Target, a four-helix bundle protein from an unclassified Chloroflexota bacterium: MGQALAPPQKAIHSYEDIEAFQRAMTLLKPIHELALSLPDYERFDLASQMRRACKSIPANIAEGYGKKRSAKDFRSYLANALGSTNELLVHLQIAQSLGYIKVEESETLIDDYRIVGKQLTRLMERWR

Starting binder, a nanobody of 125 residues: QVQLQESGGGLVQPGGSLRLSCAASGFSLLFRAIGWFRQAPGKEREFVAASYGFSVFTNYADSVKGRFTISTDNAKNTVYLQMNSLNSGDTAVYYCAAGRNASGPLTGPSDAKYWGQGTQVTVSS

Here is the predicted structure of the unmutated complex.
Amino acid sequence: MGQALAPPQKAIHSYEDIEAFQRAMTLLKPIHELALSLPDYERFDLASQMRRACKSIPANIAEGYGKKRSAKDFRSYLANALGSTNELLVHLQIAQSLGYIKVEESETLIDDYRIVGKQLTRLMERWR
Amino acid sequence: QVQLQESGGGLVQPGGSLRLSCAASGFSLLFRAIGWFRQAPGKEREFVAASYGFSVFTNYADSVKGRFTISTDNAKNTVYLQMNSLNSGDTAVYYCAAGRNASGPLTGPSDAKYWGQGTQVTVSS
Repeated sequence: MGQALAPPQKAIHSYEDIEAFQRAMTLLKPIHELALSLPDYERFDLASQMRRACKSIPANIAEGYGKKRSAKDFRSYLANALGSTNELLVHLQIAQSLGYIKVEESETLIDDYRIVGKQLTRLMERWR
Repeated sequence: QVQLQESGGGLVQPGGSLRLSCAASGFSLLFRAIGWFRQAPGKEREFVAASYGFSVFTNYADSVKGRFTISTDNAKNTVYLQMNSLNSGDTAVYYCAAGRNASGPLTGPSDAKYWGQGTQVTVSS
């Protein structure tokens, strides 16, 4: 019996069907535009770290899906994606703390990535 | 002070075209899903189209696919709805709506955090 708090997901036939993957993909452009808006001295520091972290999330989901015959292997890659999600949440908090972006604007993206994190956690819990 | 201001509605003949605009202030389209809903007299407000990530991803109601195109202009912080091949079923008040975050979904009225005042589109038959 399903015990999920959210509605059942659609059948998964490809990594592209995974909700966390879809959501992470929609966020790539917002993060890259935000990274572009940071001061020039951050281009190869915070901005670069943000760009790498946001791309790592969907990449790890897709790579893990390719190894899904092993639930342990899939969950390991999902944990890596979750790690990159948490890293990016910290980068958003740093950008806010340093005054690069407004509190109101950072809070929407932080909410987005918290949802990604919850979706990754739920997928890891359900994949046996 | 989030504000959404629609414009571009009007009277049009069947088969005609209109372009709606919605200028956003108080937030950047970078941070919120943005889209269009419509409400015909006596009916529930229904989803029309949504844009995510500056139109990198878009979604449309089945009834408008192939006829309507959503787009954004980042410099003007504005979303557009190009409506082609209009028919009497498209007559409605069209509302611009902004979501609670950037990734949505923005496909039902409860998904919207902010609404514009609406602009009337009338397709004469």

The site lies on the target's helices. Initially, binder L30 and F31 (CDR1) rest against target P30, E33, L34, E105 and L109, while binder F54 and F57 (CDR2) cover target M25, T26, K29 and E33. Binder residues 101 to 104 (CDR3) hydrogen-bond to target R23, D111 and D112. Numbering runs sequentially along each chain, without an antibody scheme.

All structures and binding outcomes here are model predictions, and none has been measured. Each mutant is made from, and compared with, the best design so far, called the baseline.

## Mutant 1

What does S103T do in CDR3?

Result: It ranks lower, and the starting design remains the baseline. Binder S103 hydrogen-bonds to target R23 and D112 and touches target L27. Threonine keeps the hydroxyl and adds a methyl, extending the packing to target T26 and D112. However, binder G104 loses its backbone bond to target R23, which may offset the gain in this setting.

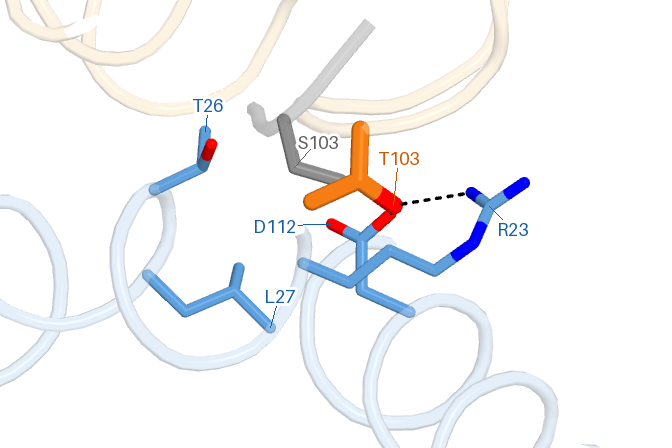
Close-up of S103T with target R23, T26, L27 and D112, showing the old side chain in gray, the new one in orange and the target in blue. Only one of the repeated predictions is pictured each time, with dashes for its possible hydrogen bonds; a bond that most other predictions lack is treated as absent in the text.

## Mutant 2

How does L30I+N101T+S103T fare?

Result: It ranks about level with the baseline, which stays. Binder I30 keeps leucine's contacts with target P30 and E33 and adds L34. At binder position 101, the hydrogen bond moves from target D111 to D112, and T103 behaves as before. Since S103T alone ranks lower, the other mutations seem to compensate, though their shares are unknown.

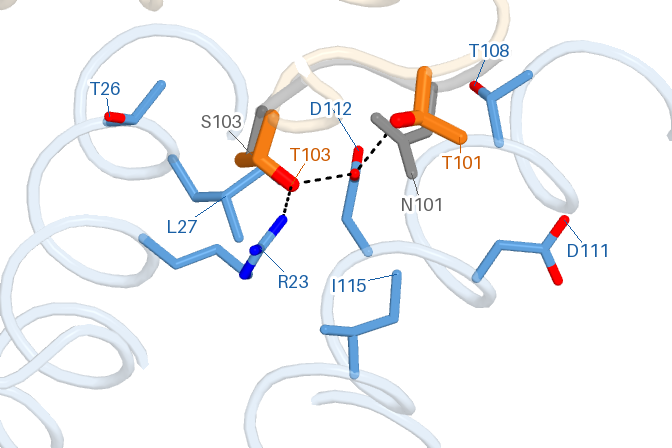
Close-up of S103T and N101T with target R23, T26, L27, T108, D111, D112 and I115.

## Mutant 3

What happens with L30W+S103N+G104F?

Result: The mutant ranks far lower. The model cannot place it reliably, so there are no new contacts to read. All three side chains grow, and crowding near target P30 or R23 is plausible, but no single mutation can be blamed.

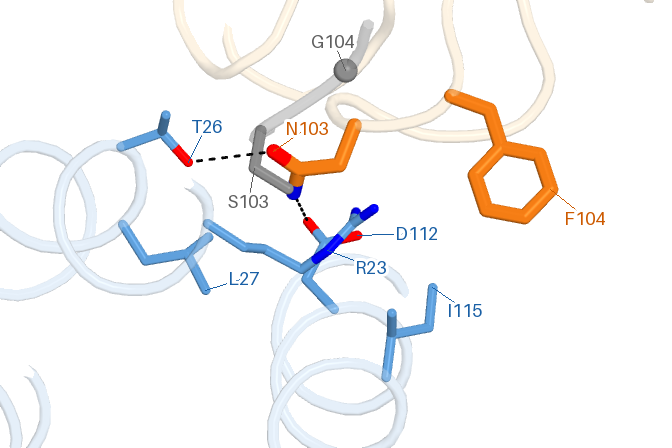
Close-up of S103N and G104F with target R23, T26, L27, D112 and I115.

## Mutant 4

What is the effect of S28R in CDR1?

Result: It ranks higher and becomes the baseline. Binder S28 has no lasting contact with the target, whereas the long, positively charged arginine forms a salt bridge with target E105. This added charge pair probably explains the gain.

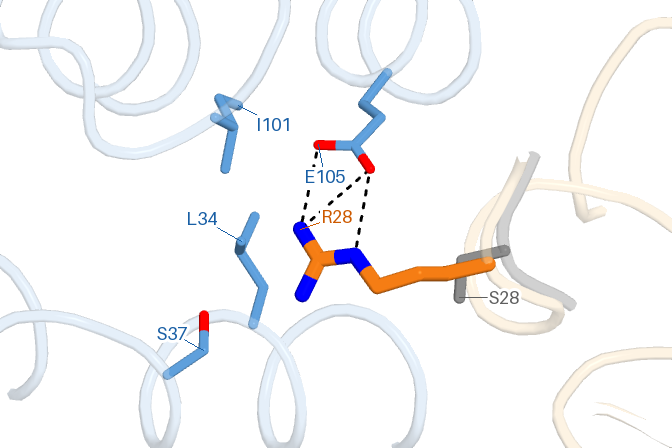
Close-up of S28R with target L34, S37, I101 and E105.

## Mutant 5

How does R28S+L30N+R32K compare?

Result: It ranks far lower, with no dependable pose. The binder gives up the arginine that pairs with target E105, and a polar asparagine replaces the leucine lying on target P30 and E33. Either could hurt. Binder R32 only grazes target T108 in the baseline, and its part is unclear.

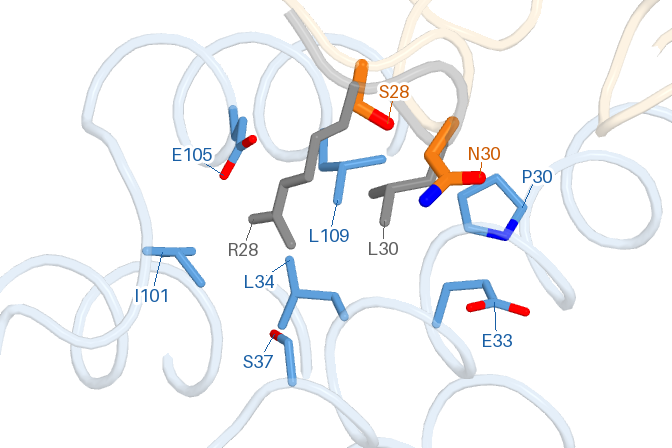
Close-up of L30N and R28S with target P30, E33, L34, S37, I101, E105 and L109.

## Mutant 6

Where does F54W+G104F+P105I land?

Result: It ranks lower. Binder W54 covers the same target residues as phenylalanine, K29 and E33. Binder F104 trades glycine's backbone bond to target R23 for glancing contacts, and binder I105 hardly reaches R23. Elsewhere, binder R100 gains a salt bridge with target D111, while binder F31 loses a backbone bond to target T108. The added bulk appears to buy little packing.

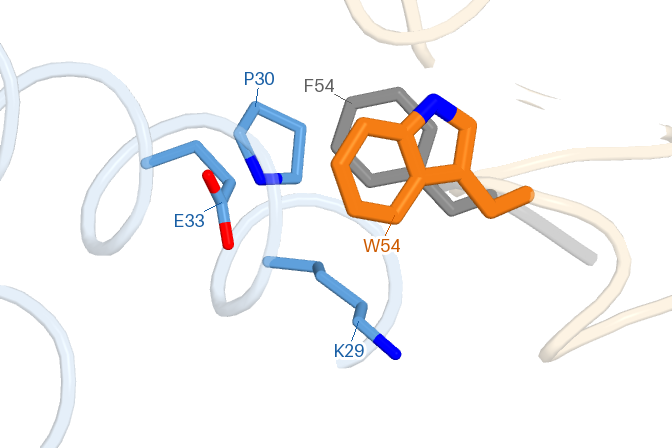
Close-up of F54W with target K29, P30 and E33.

## Mutant 7

What does S103K change?

Result: The mutant ranks far lower. Serine's hydrogen bonds to target R23 and D112 disappear, lysine only brushes D112, and the binder shifts its pose. Although lysine could in principle pair with aspartate, this spot seems to suit a short hydroxyl side chain. A positive charge may also sit poorly beside target R23.

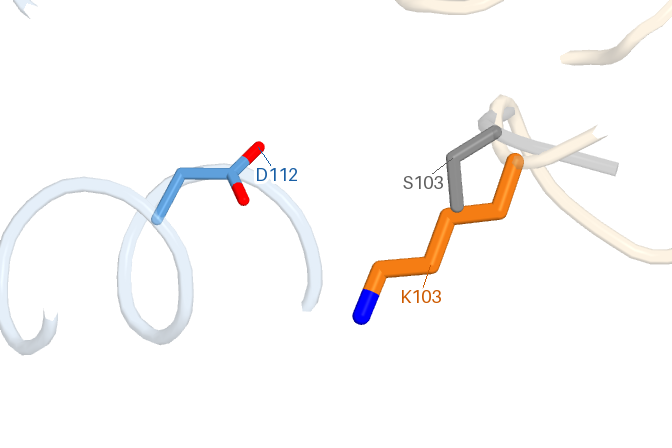
Close-up of S103K with target D112, the old binder laid onto the new pose.

## Mutant 8

How does F31Y+F54G+N101T rank?

Result: Far lower than the baseline. Binder Y31 touches target P30 and E105 but loses phenylalanine's packing on L109 and backbone bond to T108. Binder G54 leaves target K29 nearly untouched, T101 bonds to target D112 but not D111, and R28 switches from target E105 to E33. Tyrosine's hydroxyl may fit this leucine-lined patch poorly, though the mutation is not tested alone.

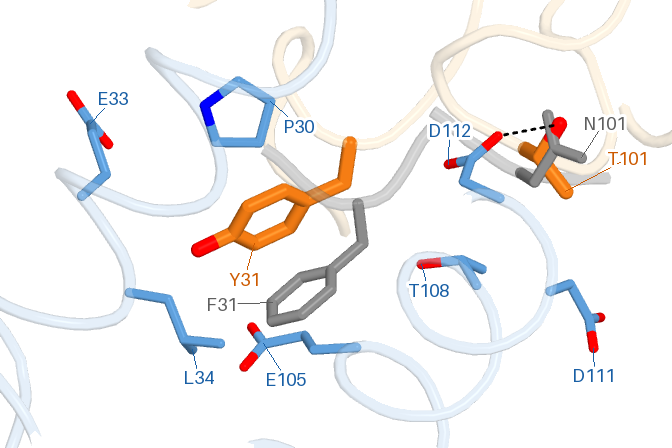
Close-up of F31Y and N101T with target P30, E33, L34, E105, T108, D111 and D112.

## Mutant 9

What comes of L30Y+N101Y+A102N+P105M?

Result: This mutant ranks far lower, and its placement is uncertain. In the baseline, binder N101 and the backbone of A102 hydrogen-bond to target D112. Larger residues might disrupt that close approach, but the tyrosine at binder position 30 could equally be responsible.

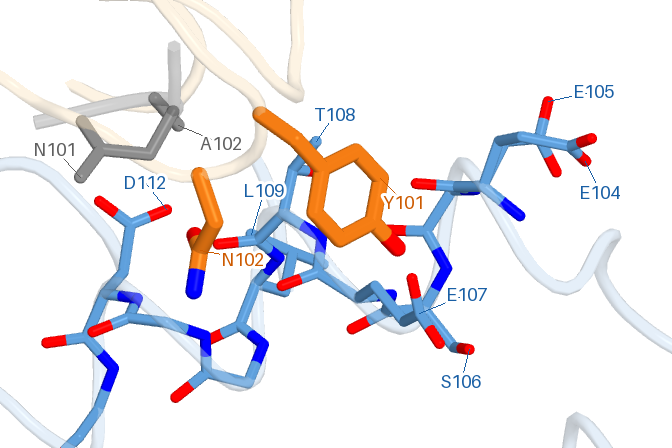
Close-up of N101Y and A102N with target residues E104 through Y113, the mutant laid onto the earlier design's pose.

## Mutant 10

What about R32T+N59M+A102M, with a mutation in each CDR?

Result: It ranks far lower, and the model settles on no reliable pose. Binder R32 and N59 have little or no target contact in the baseline, whereas A102 bonds to target D112 through its backbone. Methionine may be too large there, although the other mutations could disturb the loops' shapes.

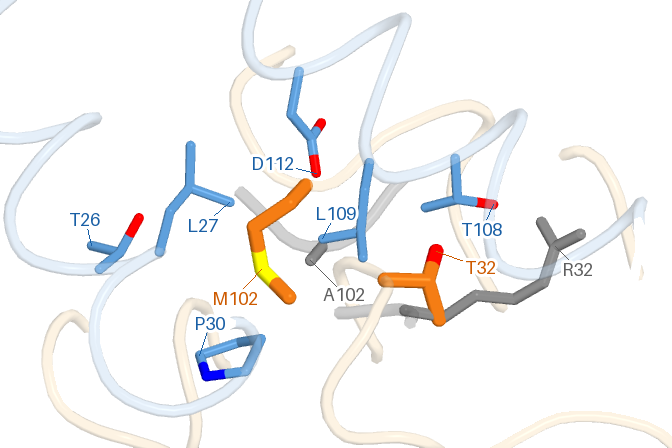
Close-up of A102M and R32T with target T26, L27, P30, T108, L109 and D112.

## Mutant 11

How does the binder respond to F54G+V56F+S103T?

Result: It ranks higher, and all three mutations join S28R in the baseline. Binder position 54 gives up its ring against target K29 and E33. Position 56, whose valine touched target K29, now lays a ring on target M25 and T26. Binder T103 keeps the bonds to target R23 and D112 and packs more widely than serine, while R28 gains a hydrogen bond to target S37.

Methionine is a good partner for an aromatic ring, so moving the bulk within CDR2 may be what helps. S103T ranks lower alone and F54G appears in a much lower-ranked mutant, so their value likely depends on context.

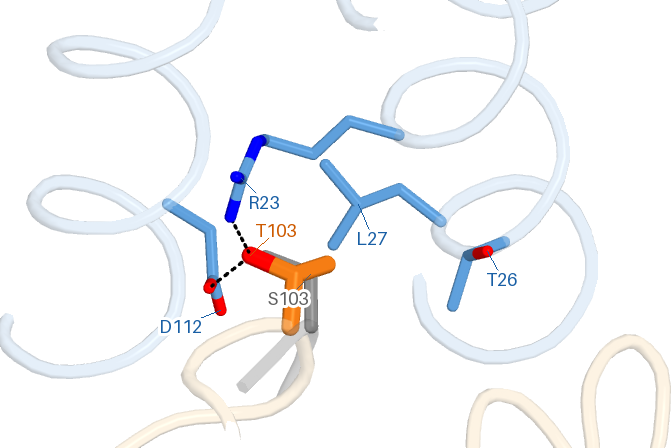
Close-up of S103T with target R23, T26, L27 and D112.

## Mutant 12

What follows from G104A?

Result: The rank is essentially unchanged, and the baseline keeps glycine. Both residues only skim target R23 and D112. Binder R100 and N101 gain polar contacts with target D111 and D112 respectively, while T103 loses its backbone bond to target R23. A methyl seems to be tolerated here.

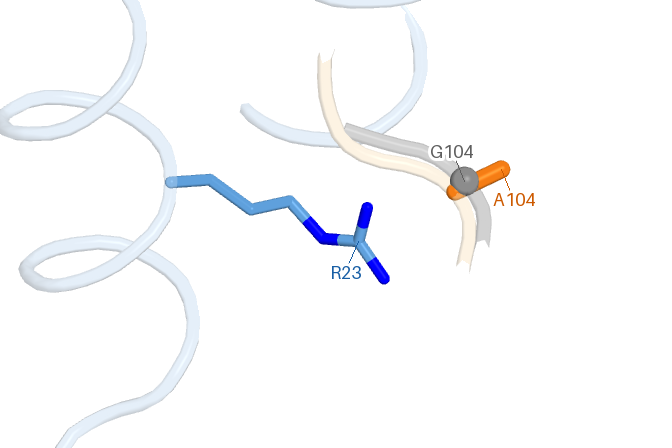
Close-up of G104A with target R23.

## Mutant 13

How does R28W+Y52E+G54N+F56L perform?

Result: It ranks far lower. Binder W28 lies against target E33, L34 and S37 but cannot make arginine's salt bridge with E105. Binder L56 loses the ring's packing on target M25 and scarcely meets T26. New hydrogen bonds from binder E52 and N54 to target T26 apparently fail to make up for these losses.

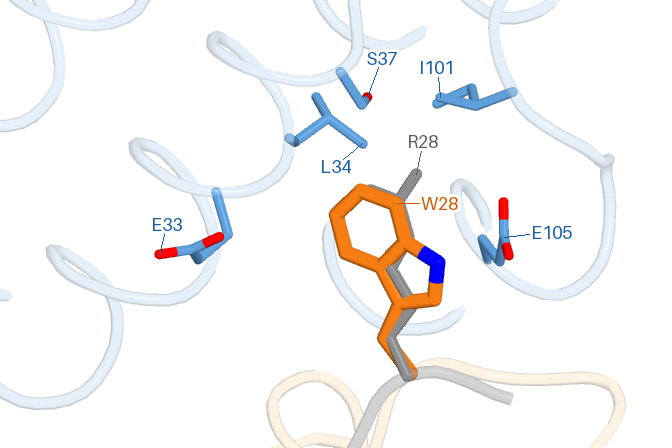
Close-up of R28W with target E33, L34, S37, I101 and E105.

## Mutant 14

What does L30I+S55D+N101T+G104A bring?

Result: It ranks higher, and all four mutations are carried forward. Binder I30 meets target K29, P30 and E33 just as leucine does, and T101 hydrogen-bonds to target D112 where asparagine bonded to D111. Binder D55 makes no stable contact, and A104 stays at the fringe. Binder G54 gains a backbone bond to target K29, while R28 loses its bond to target S37. These small shifts do not clearly explain the gain or single out a mutation.

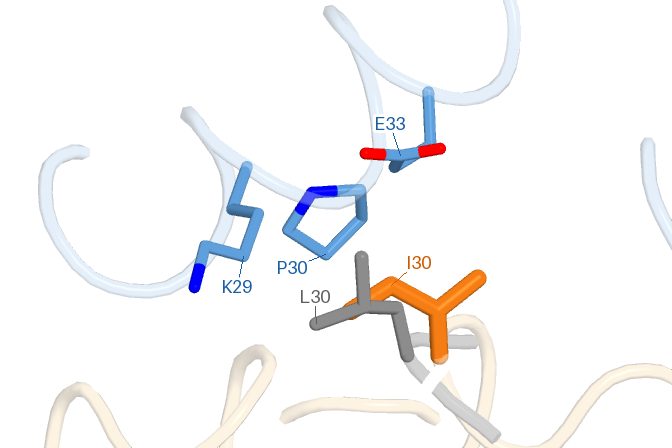
Close-up of L30I with target K29, P30 and E33.

## Mutant 15

What does Y52W do in CDR2?

Result: It ranks far lower and is not kept. Like tyrosine, tryptophan makes only faint contact with target T26. However, binder F56 comes off target M25 and T26, and framework residue N74 loses its hydrogen bond to target E33. The larger ring probably rearranges CDR2, a cost that a new salt bridge between binder D55 and target K29 does not repay.

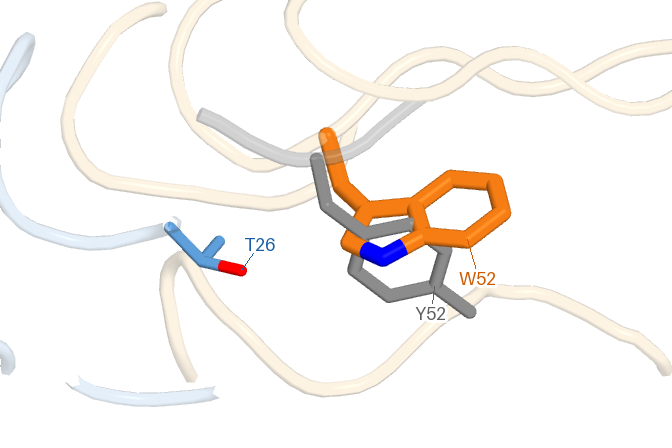
Close-up of Y52W with target T26.

## What the target favors

The best design overall is mutant 14: QVQLQESGGGLVQPGGSLRLSCAASGFRLIFRAIGWFRQAPGKEREFVAASYGGDFFTNYADSVKGRFTISTDNAKNTVYLQMNSLNSGDTAVYYCAAGRTATAPLTGPSDAKYWGQGTQVTVSS

It carries S28R+L30I+F54G+S55D+V56F+N101T+S103T+G104A and ranks far higher than the start, with a confidently predicted interface.

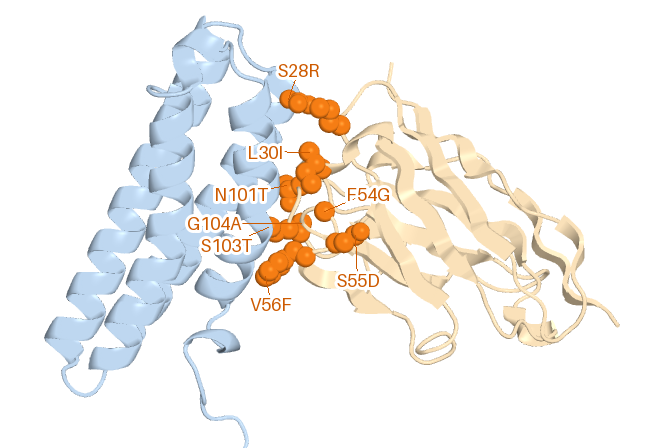
The whole final complex, with the target in pale blue, the binder in pale orange and the side chains that differ from the start as orange spheres.

In CDR1, the predictions favor arginine at position 28 opposite target E105, the only gain traced to a single mutation. Beside it, they favor leucine or isoleucine at 30 over target K29, P30 and E33, and phenylalanine at 31 against target L34 and L109.

In CDR2, they favor phenylalanine at 56 on target M25 and T26, together with glycine at 54, whose backbone bonds to target K29. Tyrosine is preferred to tryptophan at 52.

In CDR3, they favor small residues that hydrogen-bond closely with target R23 and D112: threonine or asparagine at 101, alanine at 102, and serine or threonine at 103, depending on the other mutations. Glycine or alanine suits 104.

The clearest things to avoid are lysine at binder position 103 and tryptophan at 52. Mutants that remove R28, or put bulkier residues at 30, 101 or 102 or phenylalanine at 104, also rank lower, though these changes are only tested in combination.